The starting design was a nanobody modelled against the putative deoxyribonuclease YabD from Myxococcia, where it sat on a surface made mostly of loops. The structures and binding outcomes described here all came from prediction, and none was measured.

The target sequence, possibly one domain of the protein, was: MLIDSHAHLDLDDYRGDLDAVIARSREAGLARVVCVGLWRGPGDFGNALALADRDPGFFAATIGIHPHEAARVPEEDWGRHEALARDPRVAAVGETGLDFHYDHSPRDVQEAAFRRSLRTARAAGKPVVIHVREADAACLRVLREEGVPEAGGVIHCFTGDAPAARAYLDLGLYVSVAGIVTFKTAEPIREAVRIVPRDRLLVETDSPFLAPIPFRGKRNEPAHVVETARRVAELWGAPLEEVAARTAENTRRLFRLA

The starting binder sequence was: QVQLVESGGGMVQPGGSLRLSCAASGFTLSSGFLSWVRRAPGKGPEWVSTIDGYRGYIYYADSVKGRFTISRDNAKNTLYLQMNSLKPEDTALYYCARSYDEDPDPEFFDHWGQGTQVTVSS

Predicted complex (target, then binder):
């Protein structure tokens, strides 16, 4: 059974057919989906907790402030984020981190927000879900300076190369792979996956985004994590069932899931 | 069913302006990546502009920066392209399109309109 370690099923994209999406996920052999809730406006951290409440055996939830939004988050919502991080229903603080590809917030503001989220995760005893894009050097510097929370963390949707992956692994982080691993241009990511220890790899969809080939461009969904896992099986030279077992165990360990 | 219908094309002199509209149905403009793409005579598709439906961030091709403005009206479920300072090389069939991939390569658009013709000539 597979676990999708990162999906945004609380987005409006799924409002009309969420039950069908969940049914296809179970039919594809998914045991669980980690739904990542993000700040999307004053007082609004999305609906990931509502999904976890609806089916706690299937959904887990995280709550975070994405680097794209770092400049817009009012101080009172940082306080709300801290309170949510302590909620027993929240499996992790995240998604947080750095995005220097788009630079939608000033880089120093992104770093301050990332440091603040790391401190929140540490104070709450929770792992961290980290977004990094074209910012590995800065991300590694921040992590070395602040420390990785004792509960651990994951680099979600890894887009770096093998040296970057090794550096994150040396810090004790997990590495998660999304459908981008199937893309024609993703050979550096595939080479990184080959060197990640099998007990440190997660798989995800990042739904609704990043649908694996042959679904690229279409709305992604957790059922498509099977295609990503098949590519990992090819990279490992192992059966799909081994990828499913190992990545699911890693996900349960990181997020402390039953 | 997702449907995109462009309008507002026409003939205009160089230096003129046009405003294109794209009426969307079957989905809301608050999701996906919404783009304008153009196809000049004898050429392949060229990406023009994208708006991120989730956060409203806006991107332009270098060839149109400062002259074109993408916008949307979520209440009317309509995407717009304001085209100013038009040049003969802007002559093309203009499409609106949607994708769930941030890469503006037209291969990754899952839905397209029928297009509206813009002709810039003396």
């Amino acid at each position: 059974m597979l676990i999708d370690s990162h999906a945004h099923l609380d987005l409006d994209d799924y409002r009309g057919d969420l039950d069908a999406v969940i049914a296809r996920s179970r039919e594809a052999g998914l045991a669980r989906v980690v739904c990542v809730g993000l700040w999307r406006g004053p007082g609004d951290f999305g609906n990931a907790l509502a999904l976890a409440d609806r089916d706690p055996g299937f959904f887990a939830a995280t709550i975070g402030i994405h680097p794209h939004e770092a400049a817009r988050v009012p101080e009172e919502d940082w306080g709300r984020h801290e309170a949510l991080a302590r909620d027993p229903r929240v499996a992790a603080v995240g998604e947080t981190g750095l995005d220097f590809h788009y630079d939608h917030s000033p880089r120093d503001v992104q770093e301050a927000a990332f440091r603040r989220s790391l401190r929140t995760a540490r104070a709450a005893g929770k792992p961290v879900v980290i977004h990094v894009r074209e910012a590995d050097a800065a991300c590694l510097r921040v992590l070395r300076e602040e420390g990785v929370p004792e509960a651990g963390g994951v680099i979600h949707c890894f887009t770096g190369d093998a040296p970057a992956a090794r550096a994150y692994l040396d810090l004790g982080l997990y590495v998660s792979v999304a459908g981008i691993v199937t893309f024609k241009t993703a050979e550096p990511i595939r080479e990184a996956v080959r060197i990640v220890p099998r007990d440190r790899l997660l798989v995800e969809t990042d739904s609704p985004f990043l649908a694996p080939i042959p679904f690229r461009g279409k709305r992604n969904e957790p059922a498509h994590v099977v295609e990503t896992a098949r590519r990992v099986a090819e990279l490992w030279g192992a059966p799909l069932e081994e990828v499913a077992a190992r990545t699911a165990e890693n996900t349960r360990r990181l997020f402390r899931l039953a | 069913q997702v449907q995109l219908v462009e309008s507002g094309g026409g003939m205009v002199q160089p230096g003129g302006s046009l405003r294109l509209s794209c009426a969307a149905s079957g989905f809301t403009l608050s999701s996906g990546f919404l783009s304008w793409v153009r196809r000049a005579p004898g050429k392949g598709p060229e990406w023009v502009s994208t708006i991120d439906g989730y956060r409203g961030y806006i991107y332009y091709a270098d060839s149109v920066k400062g002259r074109f403005t993408i916008s949307r009206d979520n209440a009317k479920n309509t995407l717009y392209l304001q085209m100013n300072s038009l040049k003969p090389e802007d002559t093309a069939l203009y499409y609106c399109a949607r994708s769930y991939d941030e890469d503006p390569d037209p291969e990754f658009f899952d839905h397209w309109g029928q297009g509206t013709q813009v002709t810039v000539s003396s």

Residues were numbered sequentially along each chain, without an antibody numbering scheme. In CDR1, binder F33 lay against target F209. In CDR2, Y54 met target D13 and F209, R55 paired with target E69, and Y57 and Y59 covered the patch formed by target H68, Y102 and H104. In CDR3, Y100 reached from target D13 to the loop running from P208 to R219. Binder D101, D103 and F108 gathered around R216 of that loop, binder D110 leaned on target K218, and binder E102 formed a salt bridge with target R133. Each trial was made on, and compared with, the best design so far, here called the working design.

The first trial introduced L29V/F33Y into CDR1. L29 had no lasting contact with the target, whereas F33 rested on target F209. Predicted affinity was higher, and both replacements entered the working design. V29 likewise stayed out of the interface, Y33 kept the contact with F209, and binder Y100 now pressed against target D13. These small changes did not explain the gain or show which replacement produced it.

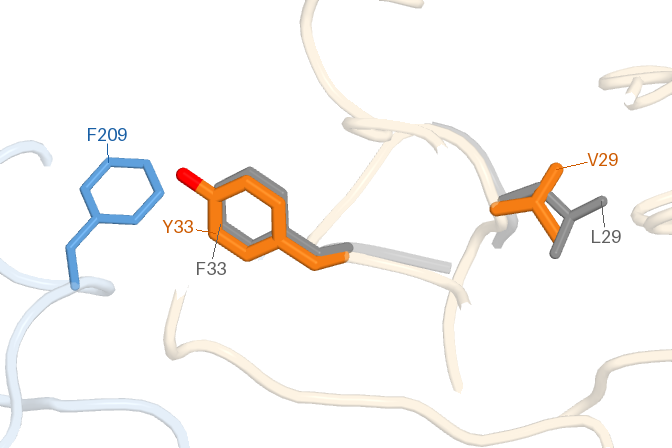
The L29V/F33Y replacements with target F209; in close-ups, the old side chain is gray, the new one orange and target residues blue. Dashes in these pictures mark polar contacts in a single prediction; the text goes by what most predictions agree on, which may be fewer bonds.

The second trial, E102Q, exchanged an acid for its amide. Binder E102 had lain against target Y102, hydrogen bonded to it and paired with target R133. Predicted binding was reduced, and the replacement was dropped. Q102 still touched the tyrosine but made neither the hydrogen bond nor the salt bridge. Because glutamine is nearly the same size as glutamate, the missing charge was the likely cause.

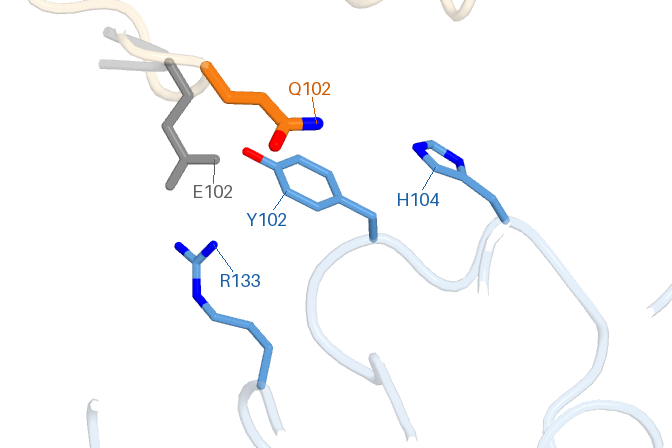
Binder E102Q with target Y102, H104 and R133.

In the third trial, R55T/Y100L altered both CDR2 and CDR3. R55 had contacted target H68 and E69. Y100 had hydrogen bonded to target D13, nestled against P208, K218 and R219, and joined its backbone to that of G217 through a hydrogen bond. The pair was predicted to be severely damaging and was rejected. The binder could no longer be placed reliably on the target. Leucine lacks the ring and hydroxyl of tyrosine, a plausible cause, although R55T may have contributed.

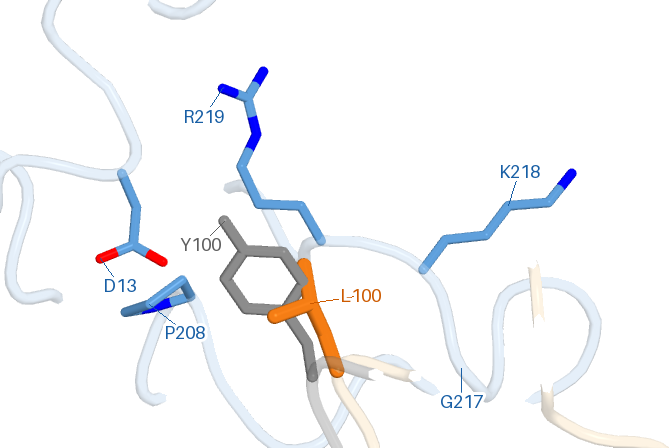
Binder Y100L with target D13, P208, G217, K218 and R219.

The fourth trial, Y100T/E102I, put branched side chains in place of the tyrosine spanning target D13 and K218 and the glutamate paired with target R133. Predicted affinity was much lower, so the working design stood. No dependable arrangement of the complex emerged. Threonine is much shorter than tyrosine and isoleucine cannot form a salt bridge, so both attachments were probably weakened.

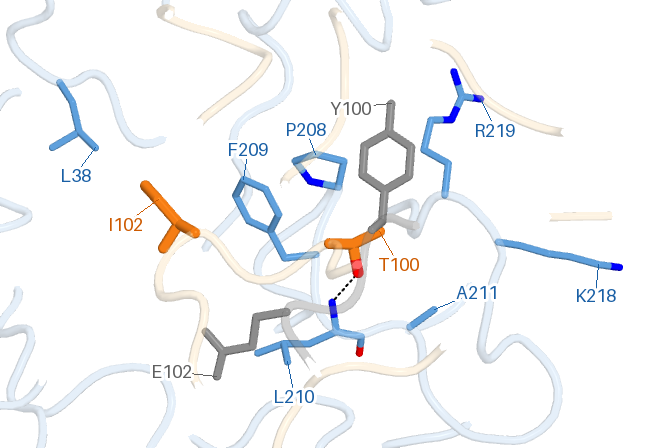
Binder Y100T/E102I with target residues including P208, F209, K218 and R219.

The fifth trial was D110W, at a CDR3 aspartate that had touched target G217 and K218. This replacement was predicted to be advantageous and was carried forward. W110 lay against target K218 and R219, while binder S31 lost a hydrogen bond to target D13. Lysine and arginine have long hydrocarbon stems and cationic ends, both of which can interact with an indole ring, and this broader contact probably outweighed the loss of a negative charge.

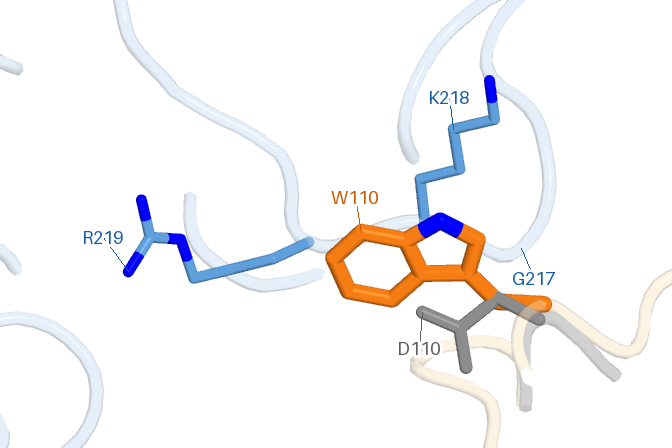
Binder D110W with target G217, K218 and R219.

In the sixth trial, E102R reversed the charge of the residue that engaged target Y102 and R133. The variant had lower predicted affinity and was set aside. R102 remained against the target tyrosine but brought its positive charge close to R133. Repulsion had probably replaced attraction, which, together with E102Q, suggested a preference for an acid here.

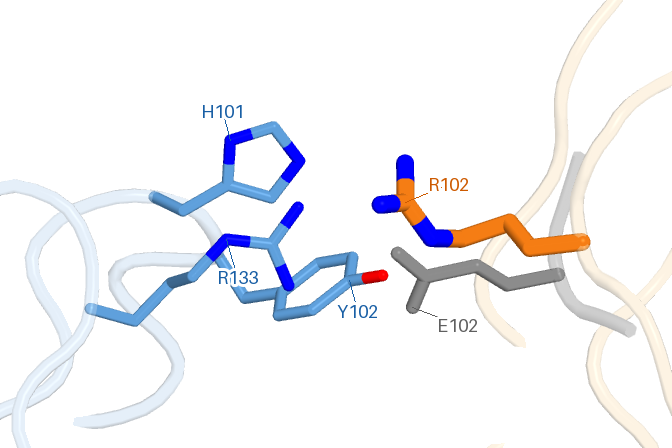
Binder E102R with target H101, Y102 and R133.

The seventh trial combined Y54N/F108E. Y54 had hydrogen bonded to target D13 and lain against D13 and F209, while F108 had rested on target R216. Predicted binding was greatly reduced, and neither replacement was kept. N54 only grazed target L11 and D13, and E108 found no stable partner. The salt bridges from binder R55 to target E69 and from binder D103 to target R216 also disappeared. Loss of aromatic surface was a likely reason, though the share of each position was unresolved.

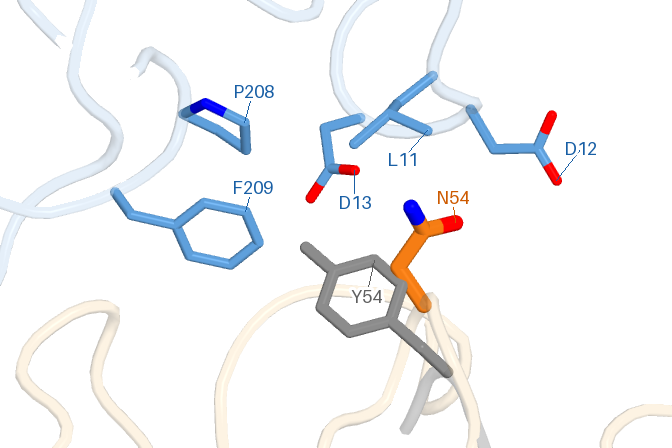
Binder Y54N with target L11, D12, D13, P208 and F209.

The eighth trial, Y100V/D101Q, changed adjacent CDR3 residues. Y100 had linked target D13 to the loop around G217, and D101 had formed a salt bridge with target R216. The result was a far lower predicted affinity, and the variant was discarded. Its position on the target was too uncertain for contacts to be assigned. Valine presumably could not fill the space left by tyrosine, and glutamine offered R216 no opposing charge.

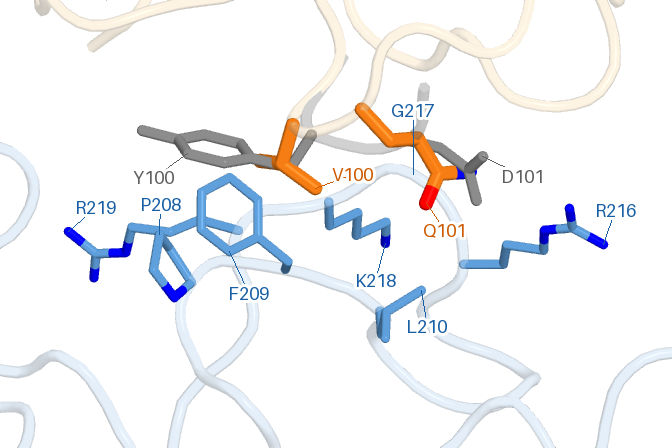
Binder Y100V/D101Q, laid onto the earlier design's pose, with target residues including P208, R216, G217 and K218.

In the ninth trial, G32R/E102W enlarged a glycine that had only brushed target D13 and replaced the glutamate facing target Y102 and R133. The combination was predicted to be highly damaging and was not adopted. No trustworthy binding geometry was obtained. Crowding by either large side chain, added to the loss of the acid, could have been responsible.

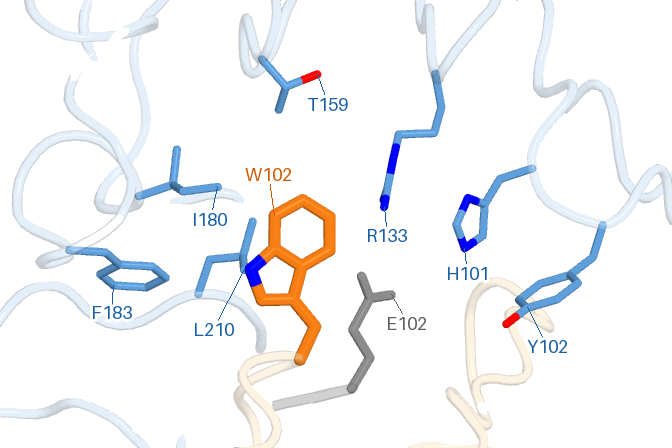
Binder E102W with target residues including Y102, R133, F183 and L210.

The tenth trial made the single replacement F108D, where the phenyl ring had lain on target R216. Predicted binding was sharply reduced, and F108 was retained. D108 did touch R216 and even formed a salt bridge with it, but binder D101 no longer lay against that arginine, and binder Y100 lost its backbone hydrogen bond to target G217. With D101 and D103 already supplying charge, another acid was apparently worth less than a ring that may have helped seat CDR3.

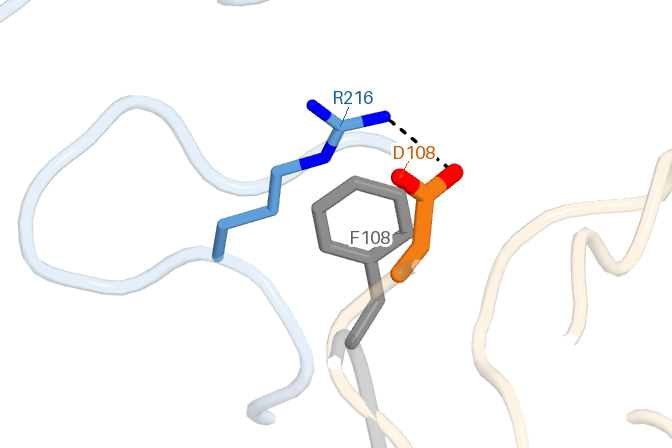
Binder F108D with target R216.

The eleventh trial, W110S, placed a small polar residue where tryptophan had covered target K218 and R219. Predicted affinity was lower, so the tryptophan stayed. S110 made only glancing contact with target G217, and binder Y100 lost its hydrogen bonds to target D13 and G217. The large ring therefore seemed both to provide contact of its own and to steady Y100.

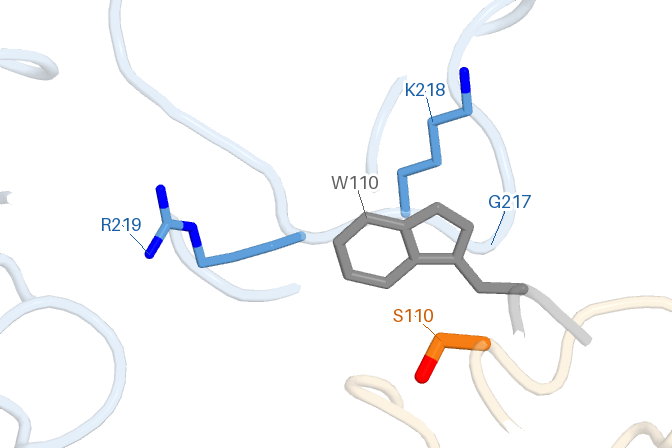
Binder W110S with target G217, K218 and R219.

The twelfth trial introduced R55E/W110Q. R55 had paired with target E69 while lying near the similarly charged target R72, and W110 had contacted target K218 and R219. Together they were predicted to be strongly damaging and were rejected. E55 touched target H68 and hydrogen bonded to H104, but sat close to the negative E69. Q110 met target G217 and K218 and hydrogen bonded to the backbone of R216. These contacts probably could not offset the repulsion and the missing indole.

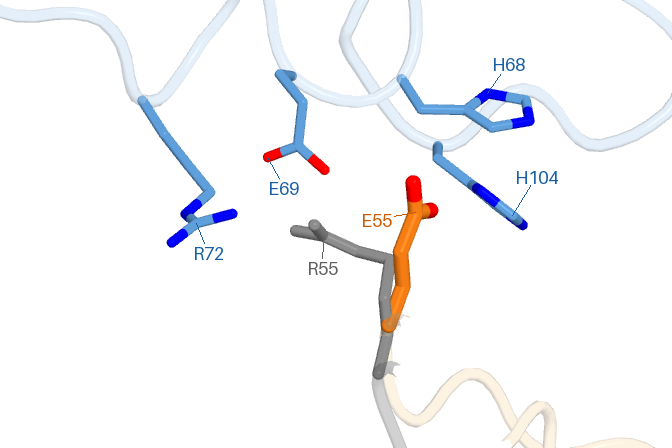
Binder R55E with target H68, E69, R72 and H104.

In the thirteenth trial, Y59R/Y100H replaced two tyrosines. Y59 was by then only loosely in touch with target Y102 and H104, whereas Y100 still engaged target D13, P208 and G217 through R219. Predicted binding was reduced, leaving the working design as it was. R59 had no persistent contact, while H100 preserved the hydrogen bonds and most of the contacts of tyrosine. A polar ring thus appeared able to maintain the binding geometry, though either replacement could have caused the decline.

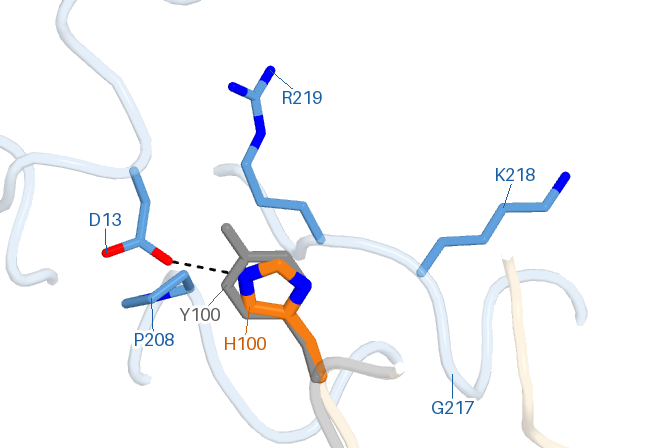
Binder Y100H with target D13, P208, G217, K218 and R219.

The fourteenth trial, Y100T/D103Y, exchanged the tyrosine beside target D13 and G217 along with an aspartate that paired with target R216. Predicted affinity was far lower, and the pair was abandoned. The model gave no convincing placement of the binder, as in each earlier variant without a ring at position 100. That pattern implicated Y100, although every such variant carried a second replacement.

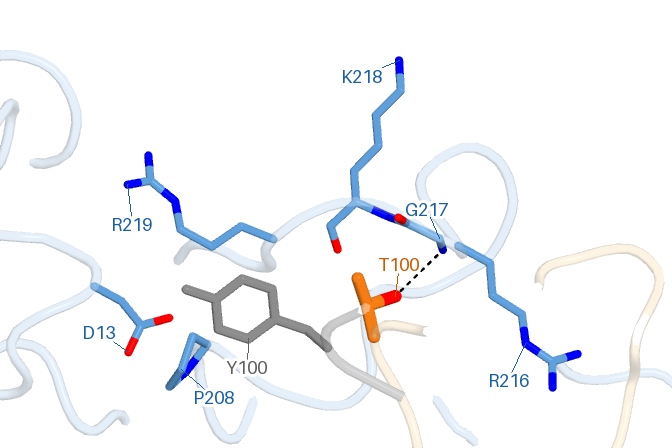
Binder Y100T with target D13, P208 and R216 through R219.

The fifteenth trial was Y57H, at a CDR2 tyrosine that leaned on target H104. The replacement was predicted to be tolerated, with no clear gain, and Y57 remained in the working design. H57 lay against the same histidine, suggesting that either ring could serve this contact.

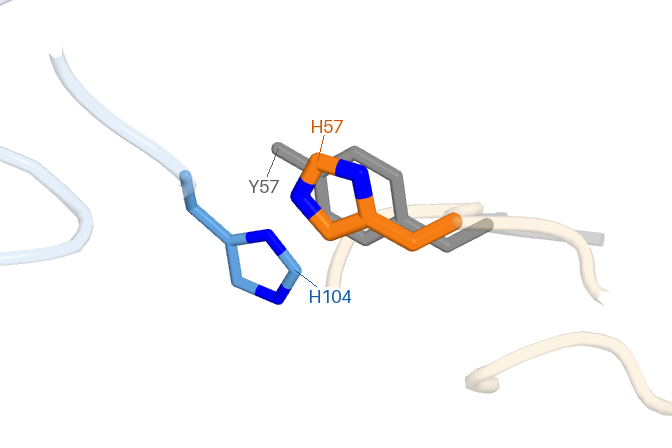
Binder Y57H with target H104.

The sixteenth trial joined R55F/F108Y. R55 had formed a salt bridge with target E69 near R72, and F108 had sat against target R216. Predicted binding was essentially unchanged, and the variant was not carried forward. F55 rested on target H68, while Y108 kept the contact with R216 and added a hydrogen bond to it. The salt bridge to E69 therefore looked dispensable, unless opposing effects of the two replacements had cancelled.

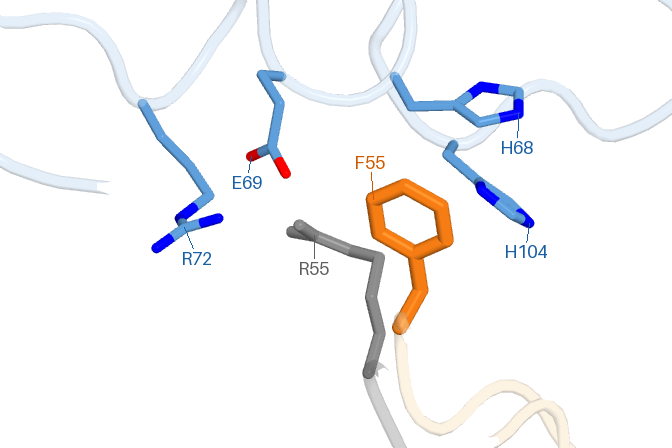
Binder R55F with target H68, E69, R72 and H104.

The seventeenth trial, R55F/P104F, changed the same arginine near target E69 and R72, together with a CDR3 proline that had no consistent target contact. Predicted binding was improved, and both replacements were adopted. F55 now lay against target W39, R40, E69 and R72, while binder F104 only skimmed target Y102. Binder Y57 gained a hydrogen bond to the backbone of target H68, and binder E102 lost one to target Y102. The phenyl ring at position 55 plausibly added contact while relieving repulsion from R72. However, R55F had brought no gain alongside F108Y, so removing the proline may also have mattered, perhaps by reshaping CDR3.

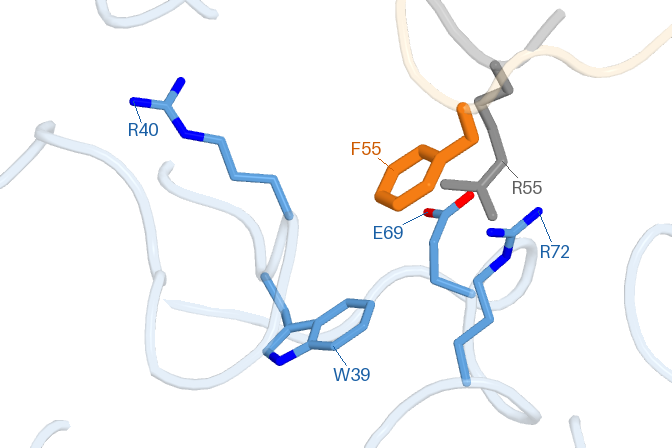
Binder R55F with target W39, R40, E69 and R72.

The best design overall carried L29V/F33Y/R55F/P104F/D110W. Its predicted affinity was much higher than that of the starting design, and its interface was modelled with confidence.

Its sequence was: QVQLVESGGGMVQPGGSLRLSCAASGFTVSSGYLSWVRRAPGKGPEWVSTIDGYFGYIYYADSVKGRFTISRDNAKNTLYLQMNSLKPEDTALYYCARSYDEDFDPEFFWHWGQGTQVTVSS

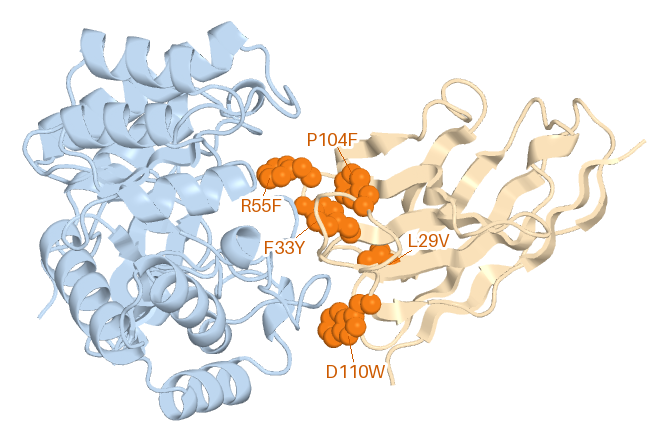
The whole final complex, with the target in pale blue, the binder in pale orange and side chains that differ from the start as orange spheres.

Taken together, the predictions favored a binder that combined aromatic surfaces with well-placed acids. At the centre was tyrosine at binder position 100, linking target D13 to the loop around G217. The predictions also favored phenylalanine, or possibly tyrosine, at 108 against target R216, tryptophan at 110 against target K218 and R219, and glutamate at 102 opposite target R133; single replacements supported F108, W110 and E102 directly. Binder D101 and D103 paired with target R216, and binder Y54 bridged target D13 and F209, although these were only ever changed in combination. The best design also placed rings at 33 against target F209 and at 55 beside target W39 and R72, while position 57 accepted tyrosine or histidine.

The predictions disfavored variants with a nonaromatic residue at binder position 100, small or polar substitutes for the rings at 54 and 110, a neutral or positive residue at 102, or an acid at 55 or 108. Along the target's basic loop, they favored keeping the existing salt bridges and covering the long side chains with aromatic rings over adding further negative charge.